A binder for this site on a WYL domain-containing protein from an unclassified Streptomyces has to satisfy mixed chemistry. A tryptophan, a phenylalanine and a valine offer greasy surface, but they lie among acidic side chains, arginines and stretches of backbone that need polar partners if they are covered. The binder is an antibody Fv, with each chain numbered sequentially. All structures and effects described here come from computed assessments of the interface, not from experiment.

The target sequence is: MIRTLRTARRSLRAALAAGRHMVSAAISAHHRLLVRLLAAADTGAVVRIRYQDQHGTVSVRDISPHTLRPTNAGDITVRAFDWRDGEDTTFRTDRIQLAA

The starting design is: VH: QVQLQESGPGLVKPSETLSLTCSISGVSISGRVWSWIRQSPGKGLEWIGYILNVEFIYYNPSLKSRLTISVDTSKNQFSLKITSVTAADTAVYYCASAPVRRGVALEYWGQGTPVTVSS VL: EIVLTQSPATLSVSPGGRASLSCRASQSMSKELSWYQQKPGQAPRLVIYGASKLATDISPRFSGSRSGTDFNLTISRMQSGDFAVYFCQQAYDYTVTFGQGTKLEIK

This is the structural model for those sequences.
């Protein structure tokens, strides 16, 4: 019984560490995205993104960022020219992944 | 003080390749869209293709199979090749540019260079 | 592909008058429509972008508007330098098309 409990505690600690690592990696990925979008707004770079809209539809867009702003809800958005649709659009950065 | 200048042969034989270069001065090649447009009496203004910030290239679908647009950032130039030309490719060819944040709102244009496809 | 149809093909206006040029898109598109002025032997010159925004160094006598798929260019108090051919241009879905042009000439 004691060896079984020690094994269970080791498994729980491993799962919690993996969960903390996954959360830290997600925060780091989001941080790198924000840095990339800010740099693009300064330099005039075009960023290729994969975007999931509010309906769950995924699309690939080339965007030219203007500015990043927080919302009242605590999300960060980017106002950018959307080359696919030919207009300025506001994107939620939590719905953006960088694409190749 | 911004200047775009098209250069290349004014006469090209059918089935050969048309090659043009746009030389750029007074503005950085980065941070802009760079486009080729042509104009003929039969077709009016026709978009050929553009490159976004030296990275992403888009072509007119009706011409895409014969087109290559490329950039030489060290020479501050971008170029156009059209293969297998016919009389339908006879036109005045323009290069043009806009800042990437405005979309295709072409604020700078070259003077245009006439190209004739003839035997 | 979006086809832009301009009307009329030719418009005659007296100096000091007002011109109104139409551009209709064949299907729904964004507000990203530009207007260009072209004089004989010259490259096109941008006058309006984003349907209604005035280009750099263009007189505010030029204005643009949109209603659905219909776009208009208005020029008030026509001057001699305004008589030219005008083209509309769109850039939806990574493709660009131009209208066939409206020739604006002295009445």
């Amino acid at each position: 019984m004691i060896r079984t409990l020690r094994t269970a505690r080791r498994s729980l600690r491993a799962a919690l560490a993996a969960g903390r690592h996954m959360v830290s990696a997600a925060i780091s990925a989001h941080h790198r995205l924000l840095v990339r979008l800010l740099a693009a707004a300064d330099t005039g770079a075009v960023v290729r993104i994969r975007y999931q809209d509010q309906h769950g539809t995924v699309s690939v867009r080339d965007i030219s960022p203007h500015t990043l702003r927080p919302t009242n809800a605590g999300d960060i958005t980017v106002r950018a020219f959307d080359w696919r649709d030919g207009e300025d659009t506001t994107f939620r950065t939590d719905r953006i992944q960088l694409a190749a | 003080q911004v200047q775009l200048q098209e250069s290349g042969p004014g006469l090209v034989k059918p089935s050969e390749t048309l090659s043009l270069t746009c030389s750029i001065s007074g503005v950085s090649i980065s941070g802009r869209v760079w486009s080729w447009i042509r104009q003929s009496p039969g077709k009016g203004l026709e978009w050929i293709g553009y490159i976004l910030n030296v990275e992403f290239i888009y072509y007119n679908p009706s011409l895409k199979s014969r087109l290559t647009i490329s950039v030489d950032t060290s020479k501050n130039q971008f170029s156009l090749k059209i293969t297998s030309v016919t009389a339908a490719d006879t036109a005045v060819y323009y290069c043009a540019s806009a800042p990437v944040r405005r979309g295709v709102a072409l604020e700078y244009w070259g003077q245009g260079t006439p190209v004739t496809v003839s035997s | 592909e979006i086809v832009l149809t301009q009307s009329p093909a030719t418009l005659s206006v007296s100096p000091g008058g007002r011109a109104s040029l139409s551009c209709r898109a064949s299907q729904s598109m964004s507000k990203e429509l530009s207007w260009y002025q072209q004089k004989p032997g010259q490259a096109p010159r941008l006058v309006i972008y984003g349907a209604s925004k005035l280009a750099t160094d263009i007189s505010p006598r030029f204005s643009g508007s949109r209603s659905g798929t219909d776009f208009n260019l208005t020029i008030s108090r026509m001057q001699s330098g305004d008589f030219a051919v005008y083209f509309c241009q769109q850039a939806y879905d990574y493709t660009v098309t131009f209208g066939q042009g409206t020739k604006l000439e002295i009445k």

At the start, the target's Trp83 is surrounded by heavy-chain Val33, Tyr50, Leu52, Val100 and Val104 and by light-chain Tyr94. CDR-H2 lies over the target's Val46, Arg48 and Asp62, CDR-H3 reaches toward Ala41 and His66, and the light chain follows the stretch from Arg84 to Glu87. Each mutant is made from, and compared with, the best design so far, called the working design.

The first mutant carries heavy-chain L52K, replacing a leucine that rests against the target's Val46 and Trp83. It is predicted to bind worse and is set aside. No reliable pose emerges, so the lysine's contacts are unknown, but a charged group is probably a poor fit between two nonpolar side chains.

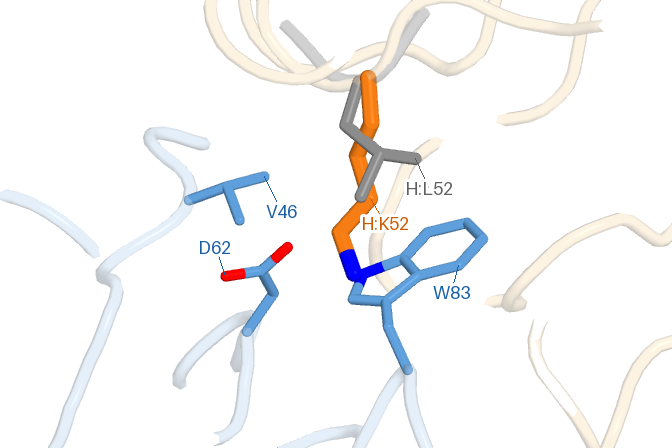
Heavy-chain L52K, laid onto the earlier pose near the target's Val46, Asp62 and Trp83, with the old side chain gray, the new one orange and target residues blue. Each close-up shows one of several predicted models, with close polar atoms joined by dashes; only those that persist from model to model count as bonds in the text.

Light-chain Y92Q changes a CDR-L3 tyrosine that lies against the target's Asp85. Computed binding is essentially unchanged, and the tyrosine stays. Glutamine makes the same contact, which suggests that an aromatic ring offers nothing special here.

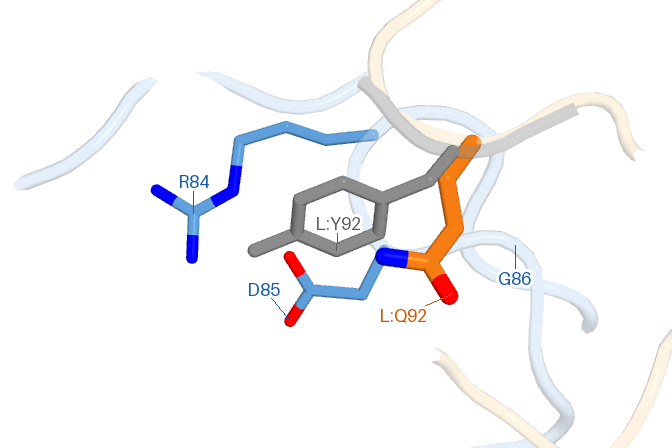
Light-chain Y92Q beside the target's Arg84, Asp85 and Gly86.

Heavy-chain F56Y adds a hydroxyl to a CDR-H2 ring that covers the target's Val46, Arg48 and Asp62. The mutant scores above the starting design and becomes the working design. Tyrosine touches the same residues and forms no new hydrogen bond, so the contacts leave the gain unexplained, though a more polar ring may suit the charged neighbors.

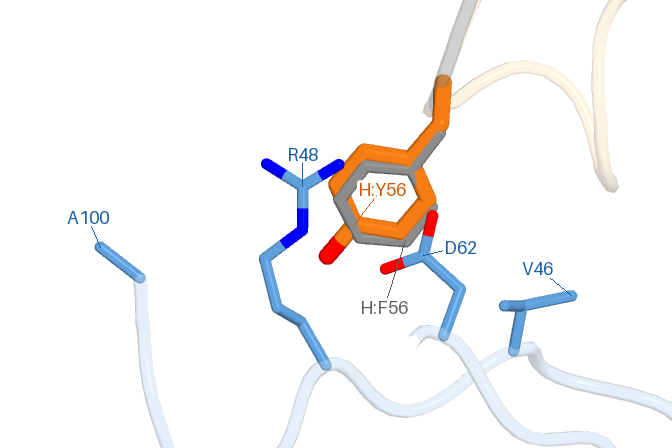
Heavy-chain F56Y with the target's Val46, Arg48 and Asp62.

The next mutant combines heavy-chain N53D, Y56F, V100G and V104T. Asn53 only brushes the target's Gly44 to Val46, and Tyr56 covers Val46, Arg48 and Asp62. Val100 fits against the target's Gly44, Val46, Ser64 and Trp83, while Val104 touches Trp83. Predicted affinity decreases, and none of the swaps is kept.

Asp53 gains contact with the target's Ala45 and Val46, including a hydrogen bond to the Val46 backbone, and Phe56 and Thr104 retain their predecessors' partners. Gly100 keeps the backbone hydrogen bond to the target's Ser64 but loses all the valine's packing, and heavy-chain Arg101 lets go of the target's Pro65. The missing valine and the return to phenylalanine are both plausible costs, but their shares cannot be separated.

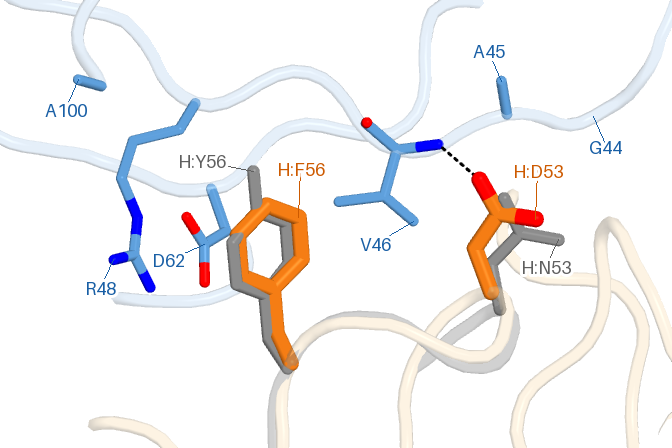
Heavy-chain Y56F and N53D near the target's Gly44, Ala45, Val46, Arg48 and Asp62.

Heavy-chain R101S shortens a CDR-H3 arginine that hydrogen-bonds to the backbone of the target's Ala41 and Pro65 and leans on His66. Computed binding goes down sharply, so arginine remains. The mutant cannot be placed with confidence. Serine is probably too short to reach the backbone carbonyls that a long, positively charged side chain can engage.

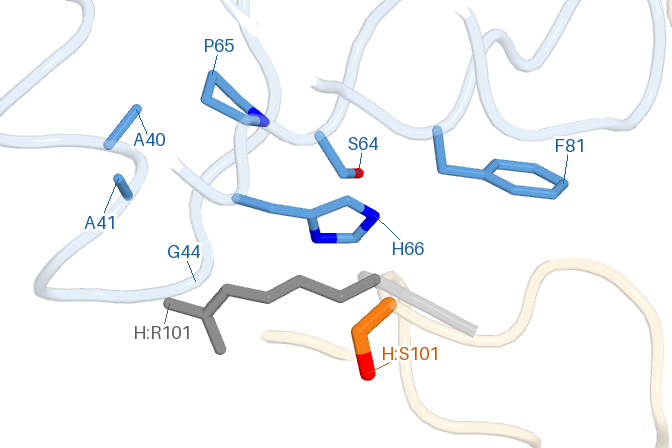
Heavy-chain R101S with the target's Ala41, Ser64, Pro65 and His66.

Heavy-chain G31T, N53Y and R101F then come together with light-chain K31N. Arg101 holds the target's Ala41, Pro65 and His66, while the others make only glancing contact: Gly31 with Thr43 and Gly44, Asn53 with Gly44 to Val46, and Lys31 with Glu87. This combination is computed to be strongly unfavorable and is dropped. It yields no dependable pose. Phenylalanine cannot donate the arginine's hydrogen bonds, which fits the serine result, although the other swaps may also contribute.

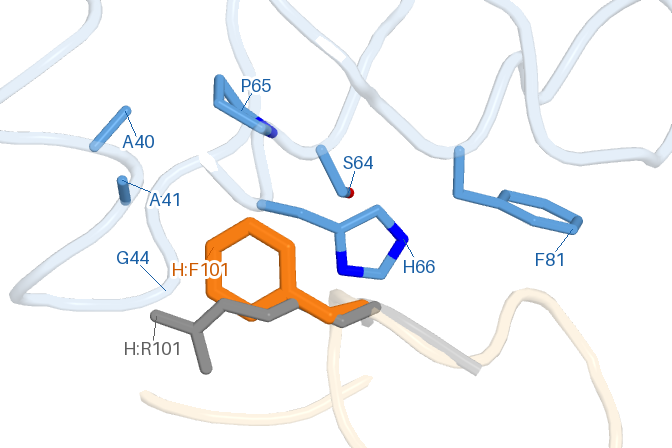
Heavy-chain R101F, laid onto the earlier pose near the target's Ala41, Pro65 and His66.

Light-chain Y92K returns to the tyrosine next to the target's Asp85. Predicted affinity increases, and the lysine joins the working design. It lies against Asp85 without a modelled salt bridge, and light-chain Asp93 now sits close to that same negative charge. Since neutral glutamine made no difference, the likely benefit is a positive charge in an acidic neighborhood.

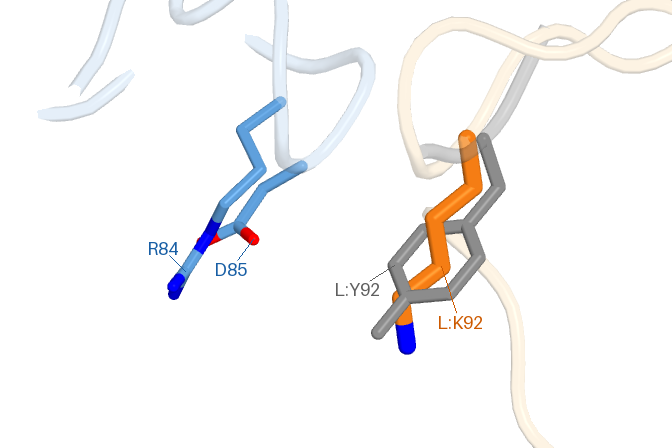
Light-chain Y92K beside the target's Arg84 and Asp85.

Another mutant brings together heavy-chain G31S, Y50G, L52M and Y58F. Gly31 grazes the target's Gly44, Tyr50 rests on Trp83, Leu52 touches Val46, Asp62 and Trp83, and Tyr58 hydrogen-bonds to Arg48 and Asp62. It scores far below the working design and is discarded. With no trustworthy pose, the cause is open. The swaps remove both a ring beside Trp83 and the hydroxyl serving Arg48 and Asp62, and either loss could be expensive.

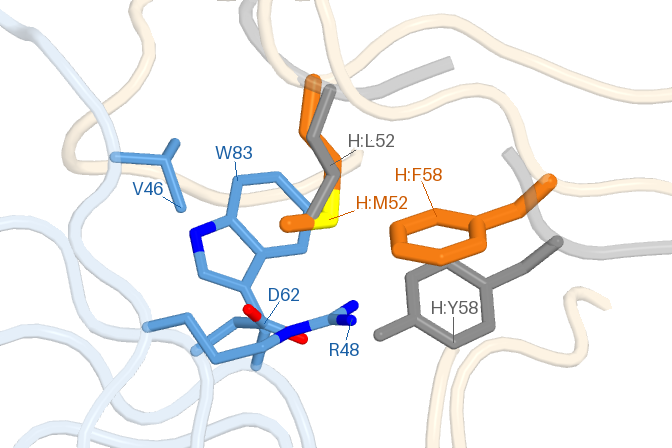
Heavy-chain L52M and Y58F with the target's Val46, Arg48, Asp62 and Trp83.

Heavy-chain L52E puts an acid in place of the leucine that meets the target's Val46, Asp62 and Trp83. The mutant is predicted to bind much worse, and leucine is retained. The antibody adopts a different pose, in which Glu52 forms a salt bridge with the target's Arg69 and a hydrogen bond with Thr90. Those contacts belong to another binding mode and add nothing to the original one. As both lysine and glutamate are unfavorable, the position seems to need an uncharged, greasy side chain.

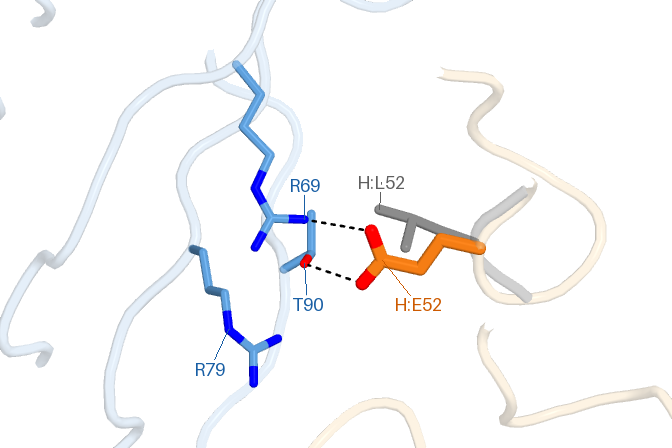
Heavy-chain L52E, with the old binder laid onto the new pose near the target's Arg69, Arg79 and Thr90.

Heavy-chain N53S, Y56N and R101K are next, along with light-chain A91L. Going in, Asn53 touches the target's Val46, and Tyr56 covers Val46, Arg48 and Asp62. Arg101 hydrogen-bonds to the target's Ala41 backbone and lies against Ser64 and His66, while Ala91 scarcely reaches Trp83 and Gly86. Computed binding goes up, and all four swaps are carried forward.

Leu91 now fills space against the target's Phe81, Trp83 and Gly86. Asn56 trades ring packing for a hydrogen bond to the target's Asp62, Lys101 preserves the Ala41 bond and the His66 contact, and Ser53 has no lasting partner. Light-chain Asp93 also no longer crowds the target's Asp85. Added packing and a new polar contact could both help, but no single swap can claim the gain.

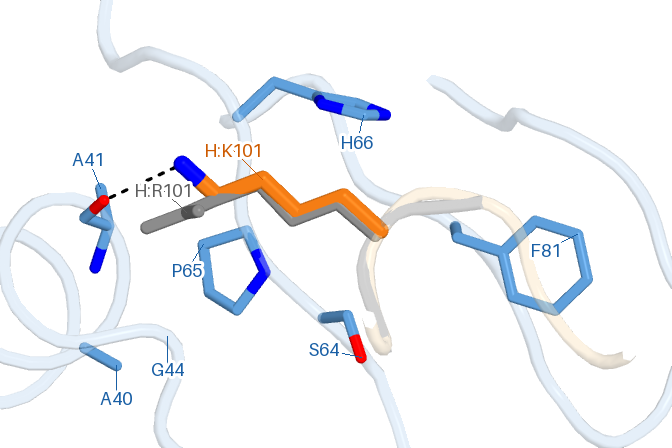
Heavy-chain R101K with the target's Ala41, Ser64, Pro65 and His66.

Light-chain L91Q alters the leucine that now contacts the target's Phe81, Trp83 and Gly86. The mutant scores about level with the working design, which keeps its leucine. Glutamine still reaches Phe81 and Gly86, although it loses Trp83, and light-chain Lys92 comes away from the target's Asp85. The position apparently accepts a polar side chain of similar size, so leucine's greasiness is unlikely to explain the preceding gain by itself.

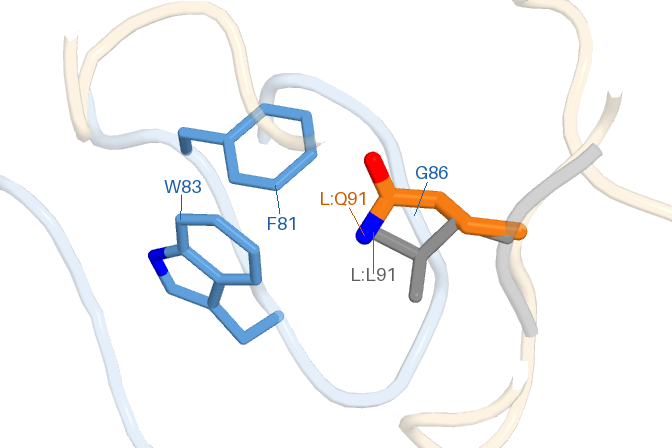
Light-chain L91Q among the target's Phe81, Trp83 and Gly86.

The following mutant pairs heavy-chain Y58N and V104D with light-chain S30V and Y94F. Tyr58 hydrogen-bonds to the target's Arg48 and Asp62, Val104 touches Trp83, and Ser30 bonds to the Gly86 backbone beside Glu87. Tyr94 bonds to the target's Asp62 backbone while lying against Asp62, Trp83 and Arg84. Predicted affinity decreases steeply, and the set is rejected.

Asn58 and Val30 have no stable contacts, and Asp104 meets the target's Phe81 instead of Trp83. Phe94 keeps its packing and gains a backbone hydrogen bond with Trp83, but loses the bond to Asp62. Light-chain Lys31 and Leu91 also lose their contacts with the target's Glu87 and Phe81, respectively. With so much disturbed, this mutant alone cannot identify the cause.

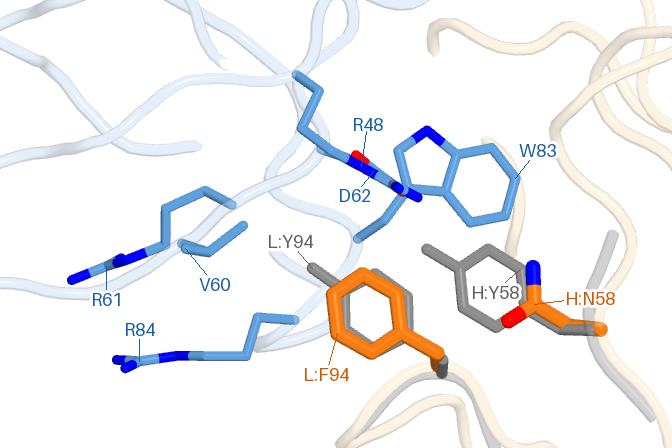
Light-chain Y94F and heavy-chain Y58N with the target's Arg48, Asp62, Trp83 and Arg84.

Light-chain Y94F is also tried alone, removing only the hydroxyl from the tyrosine that bonds to the target's Asp62 backbone. The swap is computed to be highly unfavorable, so tyrosine stays. The ring still lies against Asp62, Trp83 and Arg84, but the hydrogen bond is gone. That points to the hydroxyl as a key anchor, and its loss could account for much of the previous mutant's drop.

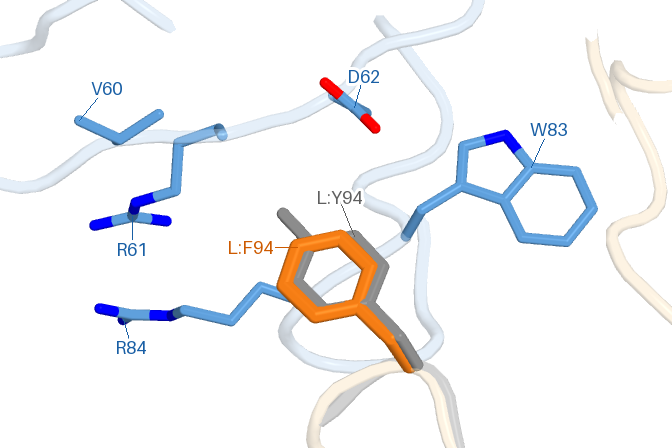
Light-chain Y94F near the target's Arg61, Asp62, Trp83 and Arg84.

Heavy-chain G103M adds a side chain to a CDR-H3 glycine that just skims the target's Phe81 and Trp83. The mutant is predicted to bind far worse and is not kept. Methionine does reach Phe81, but heavy-chain Val100 loses its packing with the target's Gly44 and Val46 and its backbone hydrogen bond to Ser64. The extra bulk, or the loss of glycine's flexibility, probably shifts the loop out of place.

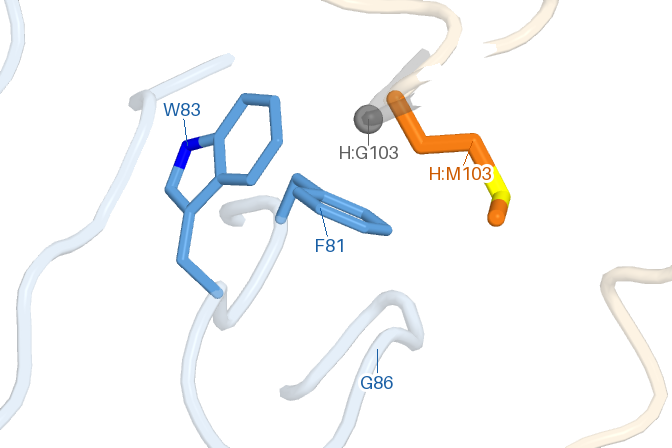
Heavy-chain G103M beside the target's Phe81, Trp83 and Gly86.

Heavy-chain Y50F takes the hydroxyl off a tyrosine resting on the target's Trp83. Predicted affinity hardly moves, and the working design stands. Phenylalanine keeps that contact, while light-chain Asp93 again approaches the target's Asp85. Unlike light-chain Tyr94, this tyrosine makes no hydrogen bond to the target, so its ring appears to be enough.

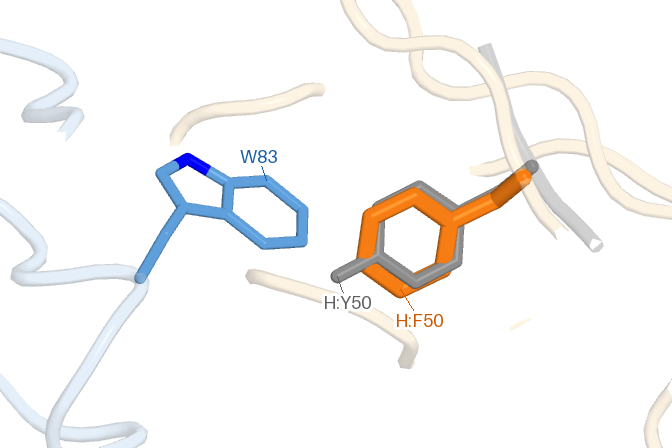
Heavy-chain Y50F against the target's Trp83.

The best design overall carries heavy-chain N53S, F56N and R101K with light-chain A91L and Y92K. It is predicted to bind far better than the start, with a confidently modelled interface.

Its sequence is: VH: QVQLQESGPGLVKPSETLSLTCSISGVSISGRVWSWIRQSPGKGLEWIGYILSVENIYYNPSLKSRLTISVDTSKNQFSLKITSVTAADTAVYYCASAPVKRGVALEYWGQGTPVTVSS VL: EIVLTQSPATLSVSPGGRASLSCRASQSMSKELSWYQQKPGQAPRLVIYGASKLATDISPRFSGSRSGTDFNLTISRMQSGDFAVYFCQQLKDYTVTFGQGTKLEIK

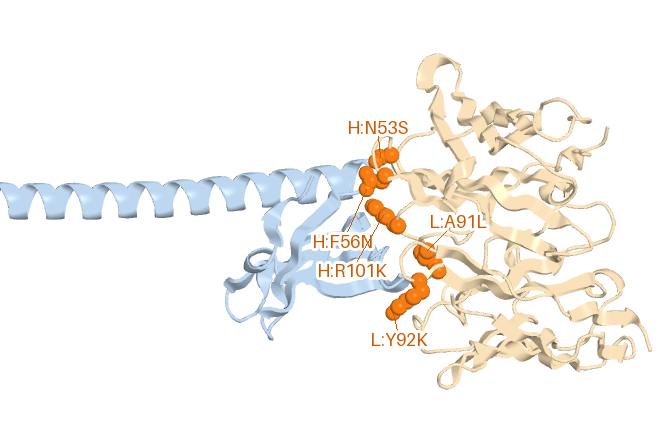
The whole final complex, with the target pale blue, the binder pale orange and side chains that differ from the start shown as orange spheres.

For this target, the predictions favor a largely nonpolar cradle around Trp83 and Val46, bordered by well-placed hydrogen bonds. The cradle uses heavy-chain Val33, Leu52, Val100 and Val104, with tyrosine or phenylalanine at heavy-chain position 50. Leucine or glutamine serves at light-chain position 91, next to the target's Phe81.

The clearest polar requirement is light-chain Tyr94, whose hydroxyl meets the target's Asp62 backbone. Heavy-chain Tyr58 and Asn56 also bond to Asp62, though neither is tested alone. Heavy-chain position 101 appears to need a long, basic donor, arginine or lysine, for the target's Ala41 backbone, and lysine is favored at light-chain position 92 beside the target's Asp85.

The predictions argue against a charge of either sign at heavy-chain position 52, a short side chain at heavy-chain 101, bulk at heavy-chain Gly103 and loss of the light-chain Tyr94 hydroxyl. They also favor keeping heavy-chain Val100 seated against the target's Gly44, Val46 and Ser64 over reaching for a new contact that dislodges it.